A tryptophan on a strand of the bacterial UPF0235 protein D0433_08540 marks the site considered here, along with several arginines and a patch of aliphatic side chains. The binder is an antibody Fv, numbered sequentially along each chain. All structures are modeled, so every binding effect is a prediction rather than a measurement.

Target sequence: MSGKYIAVYVHPRARQRRIALRGENRYEVWVPEAPADGAANKAVQRLLAEALTVAPSRLALIRGHTSRKKVFQLMSA

Starting binder: VH: QVQLQQSGPELVKPGASVKMSCKASGYDITGYSIGWVKQRTGQGLEWIGEIAPKLNRAYYNEKFKDKATLTADKSSNTAYMQLSSLTSEDSAVYFCARYYISFDRVEFYWGQGTTVTVSS VL: DIELTQSPASLSASVGETVTITCRASGNIDDNLAWYQQKQGKSPQLLVYKASNLADGVPSRFSGSGSGTQYSLKINSLQPEDFGSYYCQHLPGEPPFTFGGGTKLEIK

Folding the sequences together gives this model.
């Protein structure tokens, strides 16, 4: 599976959803969901997919399932 | 070498609009959000908002959402801020900045500032 | 929105003295606090990030401390080049990234 890697720093329990660019394939993200039970991870995936205009299924969380520092892989269509 | 070069001083009349620029060199602005900060003479700093050029998204401090408009032009590698309906309260120095703070990376780049003077 | 109350608003001190500037947040900001020095006519320069980490190139006479809602910047053994204005900022926390009101430090 070939694709590019996207680094994301996550702020869970935020008041609003926001996304900022912090470099090539590097994002800072705010989501209202709590970090428990993967809710924040799913919210981050959806926000990132929306911002990049790709289907959420093209973004796989490959590192940082329990960390604010996450890595997603953007898979080829 | 990352640099943010801002446009020169503006002398404008009340009620007018002004658009200032923040030209990036040493990197491509499409990969980085740019924030904007206001400083009135002898007063503190206020965060206005930031733009994510690649995503065509701007986020504003509520105080400034009806005053400031943030845009970017990828082809000229330049971010812009327009201020509308100018009053004397808008006389200030305006900075653009690219910043990121995390435990493993600290990046701070500020423009030199654009002075706006609103006078009748 | 987080409000930052910075004190004192101004102070005068002699070369060699130690000064402390405080920044109080209206709610817990989890060490998401930066300190800046600004010389007249210049843009702000980062001194401290995440409450207590010195930025590269900043002299060790500067130190940041605090947690929760109470934060301080300490300058040991003031030097002539330390005069200017100092600001705290809630960053990277939750936007808006609010600044404190500033402290003008004058060297006698």

Each mutant is built on, and compared with, the baseline: the best design so far.

What is the expected binding outcome of heavy-chain L55R+R57A?

Prediction: Likely severely impaired. In CDR-H2, L55 rests against target I19, L21 and A51, while R57 touches I19 and A51 and forms a salt bridge with target E50. The mutant has no reliable pose. Putting charge on a hydrophobic patch and deleting a salt bridge could both hurt, and their effects cannot be separated here.

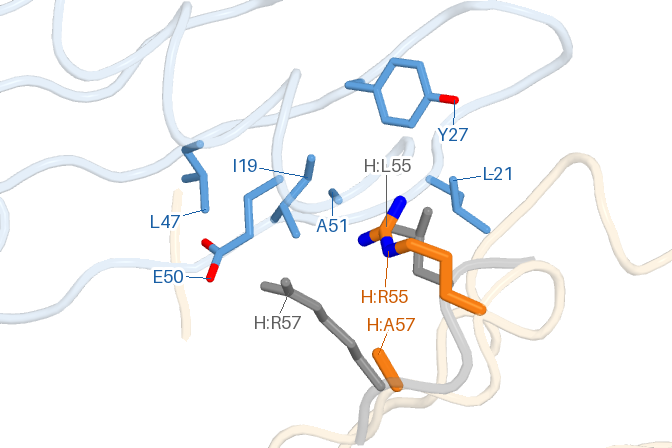
Heavy-chain L55R+R57A laid onto the baseline pose near target I19, L21, E50 and A51, with old side chains gray, new ones orange and target residues blue. Only one of the repeated predictions is pictured each time, with dashes for its possible hydrogen bonds; the text counts only contacts that most of the models share.

Is it true that heavy-chain L55D would leave binding unaffected?

Prediction: No, binding would drop sharply. The model finds no dependable placement for this mutant. Aspartate is costly to strip of water and probably cannot replace leucine against target I19, L21 and A51.

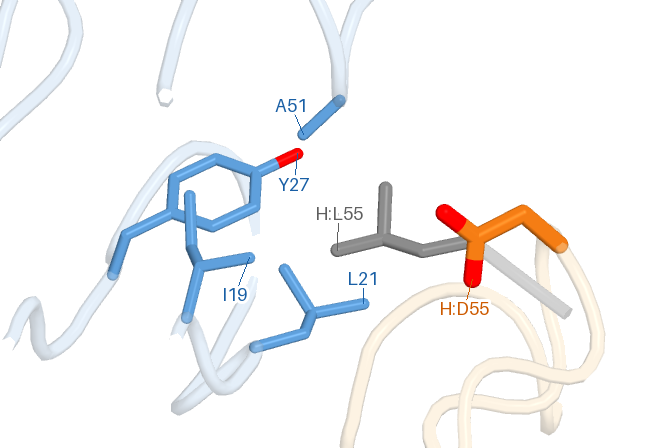
Heavy-chain L55D beside target I19, L21, Y27 and A51.

Is light-chain P96V+F97W affinity-enhancing, affinity-reducing or neutral?

Prediction: Affinity-reducing. In CDR-L3, P96 grazes target R15 and F97 lies against target W30. V96 makes no lasting contact, and W97 only brushes target R22. Heavy-chain Y99 gains hydrogen bonds to target R22 and E28, but heavy-chain A52 leaves target L21. Lost aromatic packing or an altered loop shape could be responsible.

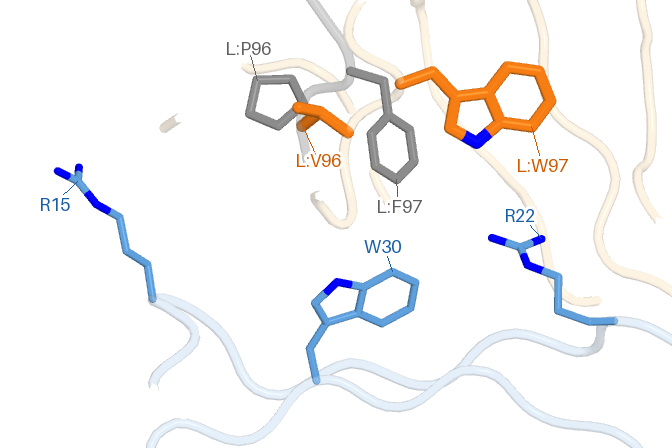
Light-chain P96V+F97W with target R15, R22 and W30.

Would heavy-chain L55S bind any differently from the baseline?

Prediction: Yes, much more weakly. No trustworthy pose emerges. Serine is uncharged, so charge alone cannot explain the losses at this position; target I19, L21 and A51 seem to need a sizable nonpolar partner.

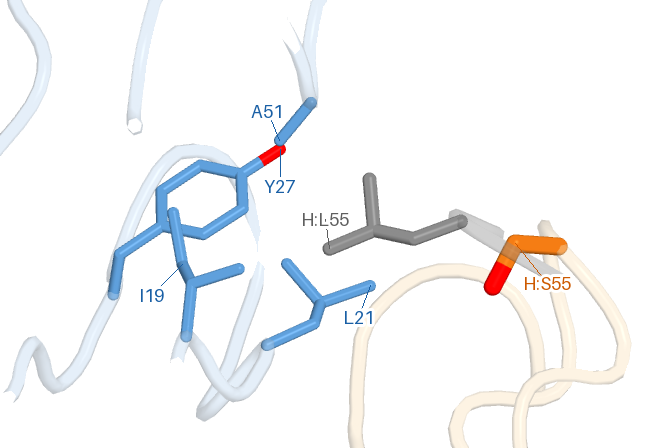
Heavy-chain L55S near target I19, L21, Y27 and A51.

What binding outcome is expected for heavy-chain A52G?

Prediction: Likely impaired. This CDR-H2 alanine touches target L21, and glycine does not. Heavy-chain L55 also trades target L21 for Y27, and heavy-chain R57 loses its salt bridge to target E50. The methyl group may help seat the whole loop.

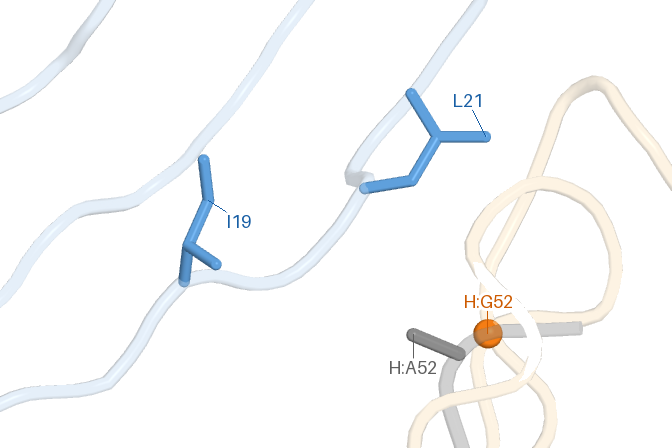
Heavy-chain A52G next to target I19 and L21.

Would binding be unaffected by heavy-chain E50D?

Prediction: No, binding would rise. The CDR-H2 glutamate forms a salt bridge with target R22, whereas the shorter aspartate has no consistent partner in this model. Heavy-chain S33 gains contact with target A20, and heavy-chain F103 loses target K69. These contacts do not clearly explain the gain. E50D joins the baseline.

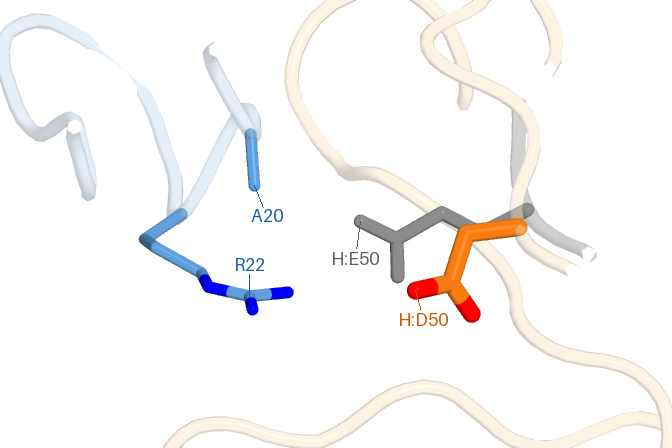
Heavy-chain E50D with target A20 and R22.

Does heavy-chain L55V enhance affinity, reduce it or leave it unchanged?

Prediction: Affinity-reducing. Valine keeps target A51 but loses I19 and L21, a loss not offset by a new salt bridge from heavy-chain D50 to target R18. Being hydrophobic is apparently not enough without leucine's reach.

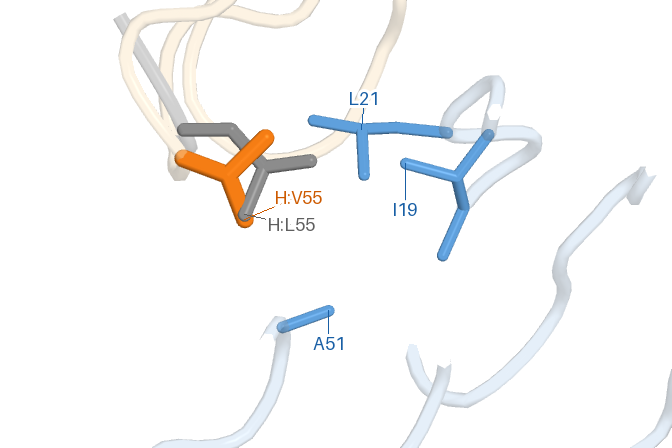
Heavy-chain L55V facing target I19, L21 and A51.

With heavy-chain D50 in place, would heavy-chain A52G bind any differently from the baseline?

Prediction: Yes, far more weakly. Position 52 and heavy-chain L55 again lose target L21, and heavy-chain K54 loses its hydrogen bond to target Y27. Heavy-chain D50 pairs with target R18, but the missing methyl group and a more flexible backbone probably unsettle CDR-H2.

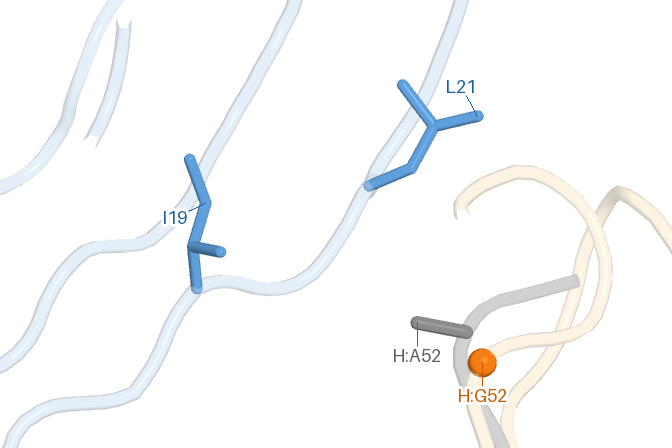
Heavy-chain A52G in the D50 background, near target I19 and L21.

What is the expected outcome of heavy-chain S33I+Y100R?

Prediction: Likely greatly impaired. S33 in CDR-H1 hydrogen-bonds to the target L21 backbone through both its backbone and its hydroxyl. Y100 in CDR-H3 lies against target R22, R26 and E28. The mutant cannot be placed with confidence. Isoleucine removes the hydroxyl and arginine brings positive charge toward target arginines, so either could contribute.

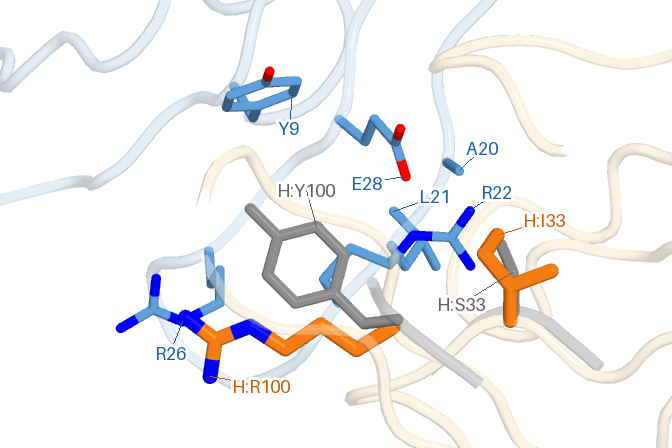
Heavy-chain S33I+Y100R laid onto the baseline pose near target L21, R22, R26 and E28.

Is it true that heavy-chain Y32M leaves binding as it is?

Prediction: No, binding would fall steeply. The CDR-H1 tyrosine covers target R22 and G23, while methionine keeps only R22. The hydrogen bond from heavy-chain K54 to target Y27 also disappears. A flat ring plausibly fits the exposed backbone at glycine better than a flexible chain does.

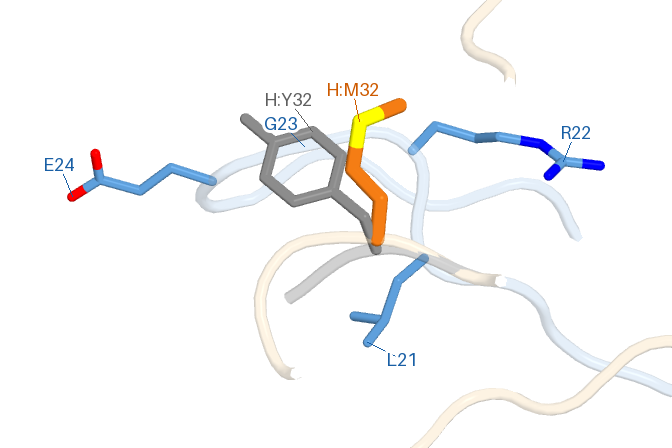
Heavy-chain Y32M with target L21, R22, G23 and E24.

Should heavy-chain Y100W be classed as affinity-enhancing, affinity-reducing or neutral?

Prediction: Neutral. Tryptophan keeps tyrosine's contacts with target R22 and R26, though not E28. Either ring can plausibly lie against arginine side chains. The baseline retains Y100.

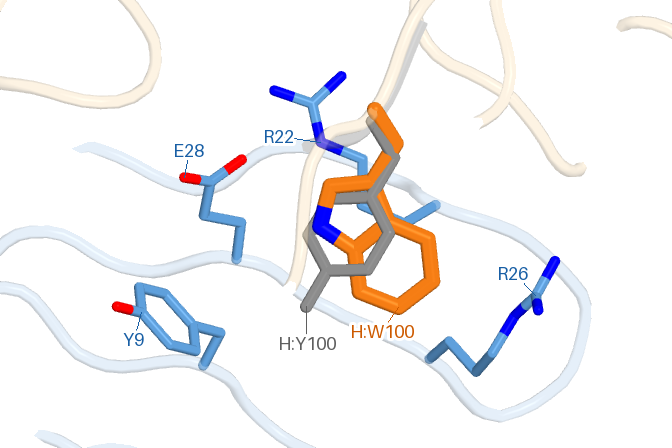
Heavy-chain Y100W among target Y9, R22, R26 and E28.

Would heavy-chain S102T+R105K change how the binder holds the target?

Prediction: Yes, it would bind more strongly. In CDR-H3, S102 has no regular partner, whereas T102 touches target Y9. K105, like the arginine before it, sits against target R26 despite their like charges. Heavy-chain F103 regains target K69, while light-chain P95 loses a hydrogen bond to target R15. Added packing may help, but neither mutation can be credited alone. Both enter the baseline.

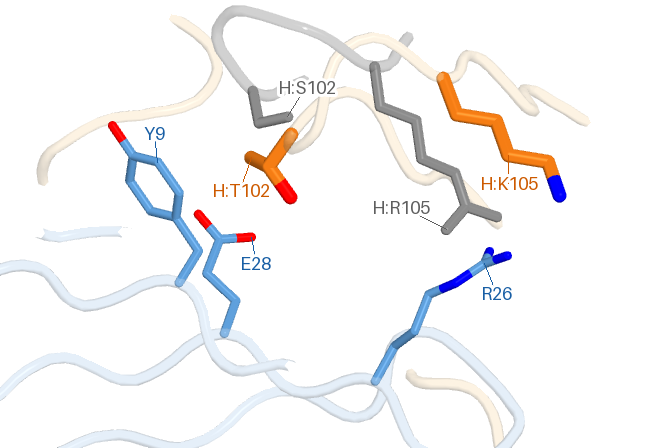
Heavy-chain S102T+R105K near target Y9, R26 and E28.

What is the expected effect of heavy-chain G31F on binding?

Prediction: Likely improved. This CDR-H1 position keeps its backbone hydrogen bond to target G23, and the new ring lies across target G23 and E24. Heavy-chain K54 and L55 also pick up target L21 and I19, respectively. The ring seems to add contact area without disturbing the backbone pairing. G31F is carried forward.

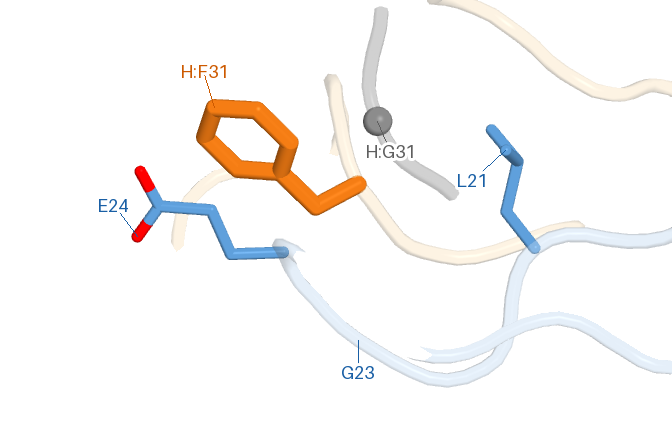
Heavy-chain G31F beside target L21, G23 and E24.

Would heavy-chain T102V leave binding unaffected?

Prediction: Yes, essentially unaffected. T102 has no persistent contact in the current baseline model, and the similarly shaped valine touches target Y9 and E28 without clear benefit. The hydroxyl appears dispensable, though T102 stays.

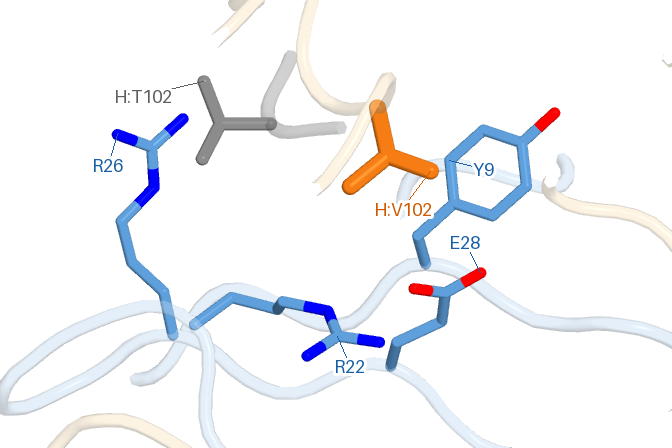
Heavy-chain T102V with target Y9, R22, R26 and E28.

Is light-chain D30N affinity-enhancing, affinity-reducing or neutral?

Prediction: Neutral. Neither aspartate nor asparagine at this CDR-L1 position engages the target consistently, so the charge probably matters little. D30 remains.

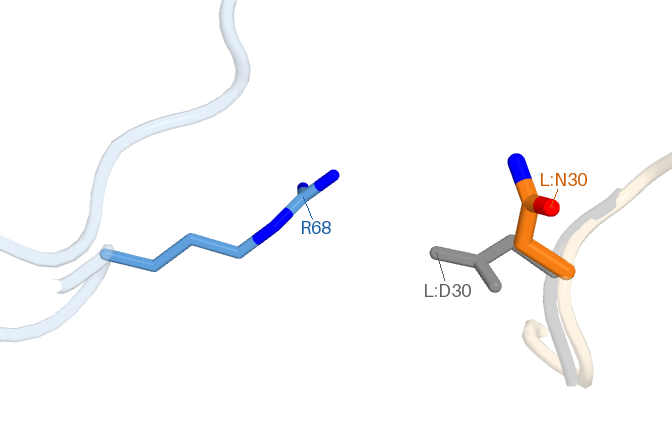
Light-chain D30N and target R68.

Would heavy-chain K54W bind differently from the baseline?

Prediction: Yes, much more weakly. This CDR-H2 lysine lies along target L21 and hydrogen-bonds to target Y27, despite sitting near the like charge of target K4. Tryptophan yields no credible pose, perhaps because a rigid ring cannot reproduce lysine's slender reach and polar tip.

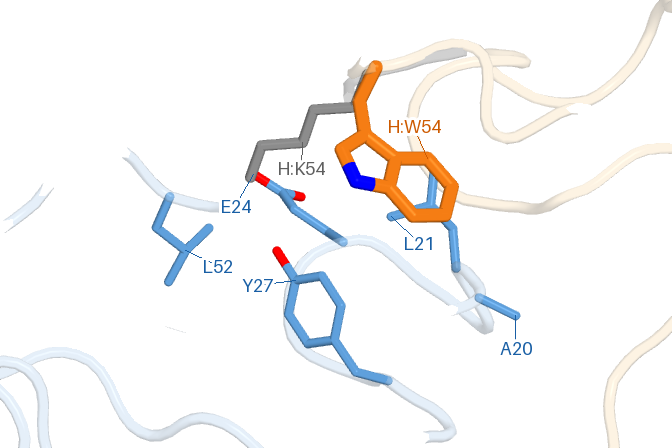
Heavy-chain K54W laid onto the baseline pose near target L21, E24, Y27 and L52.

What binding outcome is expected for heavy-chain F31V+K54V?

Prediction: Likely severely impaired. V31 keeps the backbone hydrogen bond and the contacts with target G23 and E24. V54 still touches target L21 but cannot hydrogen-bond to target Y27. That loss would fit the K54W result, although the smaller side chain at position 31 may also contribute.

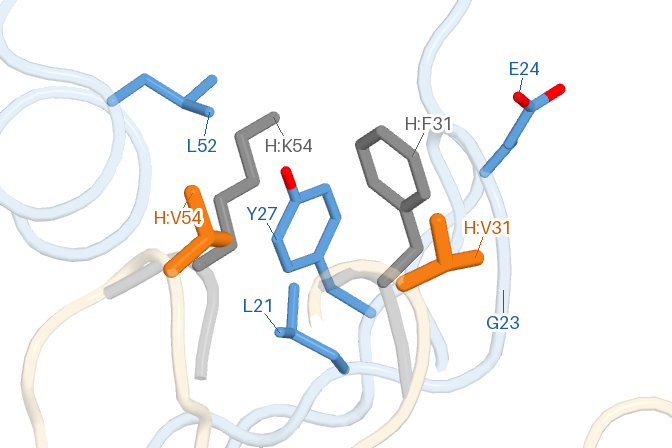
Heavy-chain F31V+K54V with target L21, G23, E24 and Y27.

Is it true that heavy-chain Y59R+Y100F would leave binding unaffected?

Prediction: No, binding would drop greatly. Y59 in CDR-H2 rests on target R18 and hydrogen-bonds to the target I19 backbone, while Y100 rests on target R22. The mutant's pose is unreliable. An arginine beside target R18 is a plausible cause, but Y100F is not tested alone.

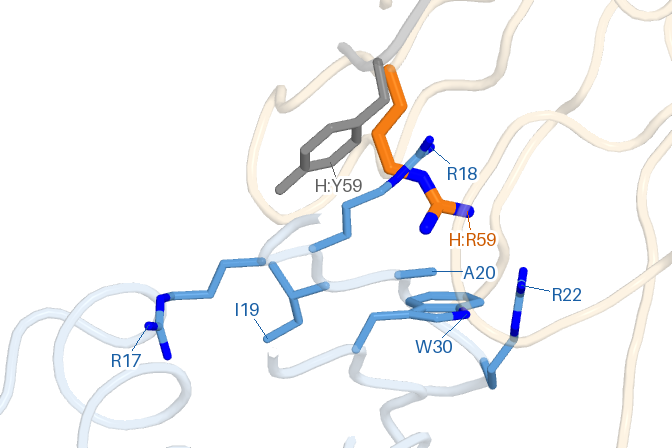
Heavy-chain Y59R laid onto the baseline pose near target R17, R18, I19 and R22.

The best design overall carries heavy-chain G31F+E50D+S102T+R105K. It has a confidently modeled interface and is predicted to bind far better than the starting design.

Final binder: VH: QVQLQQSGPELVKPGASVKMSCKASGYDITFYSIGWVKQRTGQGLEWIGDIAPKLNRAYYNEKFKDKATLTADKSSNTAYMQLSSLTSEDSAVYFCARYYITFDKVEFYWGQGTTVTVSS VL: DIELTQSPASLSASVGETVTITCRASGNIDDNLAWYQQKQGKSPQLLVYKASNLADGVPSRFSGSGSGTQYSLKINSLQPEDFGSYYCQHLPGEPPFTFGGGTKLEIK

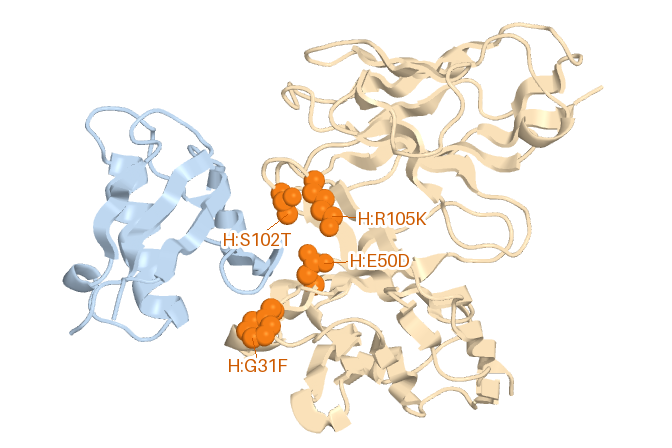
The final complex, with the target pale blue, the binder pale orange and side chains that differ from the start as orange spheres.

Against this target, the predictions favor close cover of the strand from R18 to G23 and neighboring A51. On the hydrophobic patch, that means leucine at heavy-chain 55, alanine at 52, and lysine at 54 reaching target Y27. Aromatic rings suit heavy-chain 31 and 32, over target G23, and either tyrosine or tryptophan suits heavy-chain 100, against target R22. Aspartate is preferred to glutamate at heavy-chain 50 and pairs with target R18 in the final model. Heavy-chain T102 and K105 are favored as a pair.

Heavy-chain S33, R57 and Y59 supply polar contacts, and light-chain F97 lies against target W30. These look worth keeping, though each is changed only alongside another mutation. The predictions argue against shorter or polar side chains at heavy-chain 55, glycine at 52, methionine at 32, and tryptophan at 54.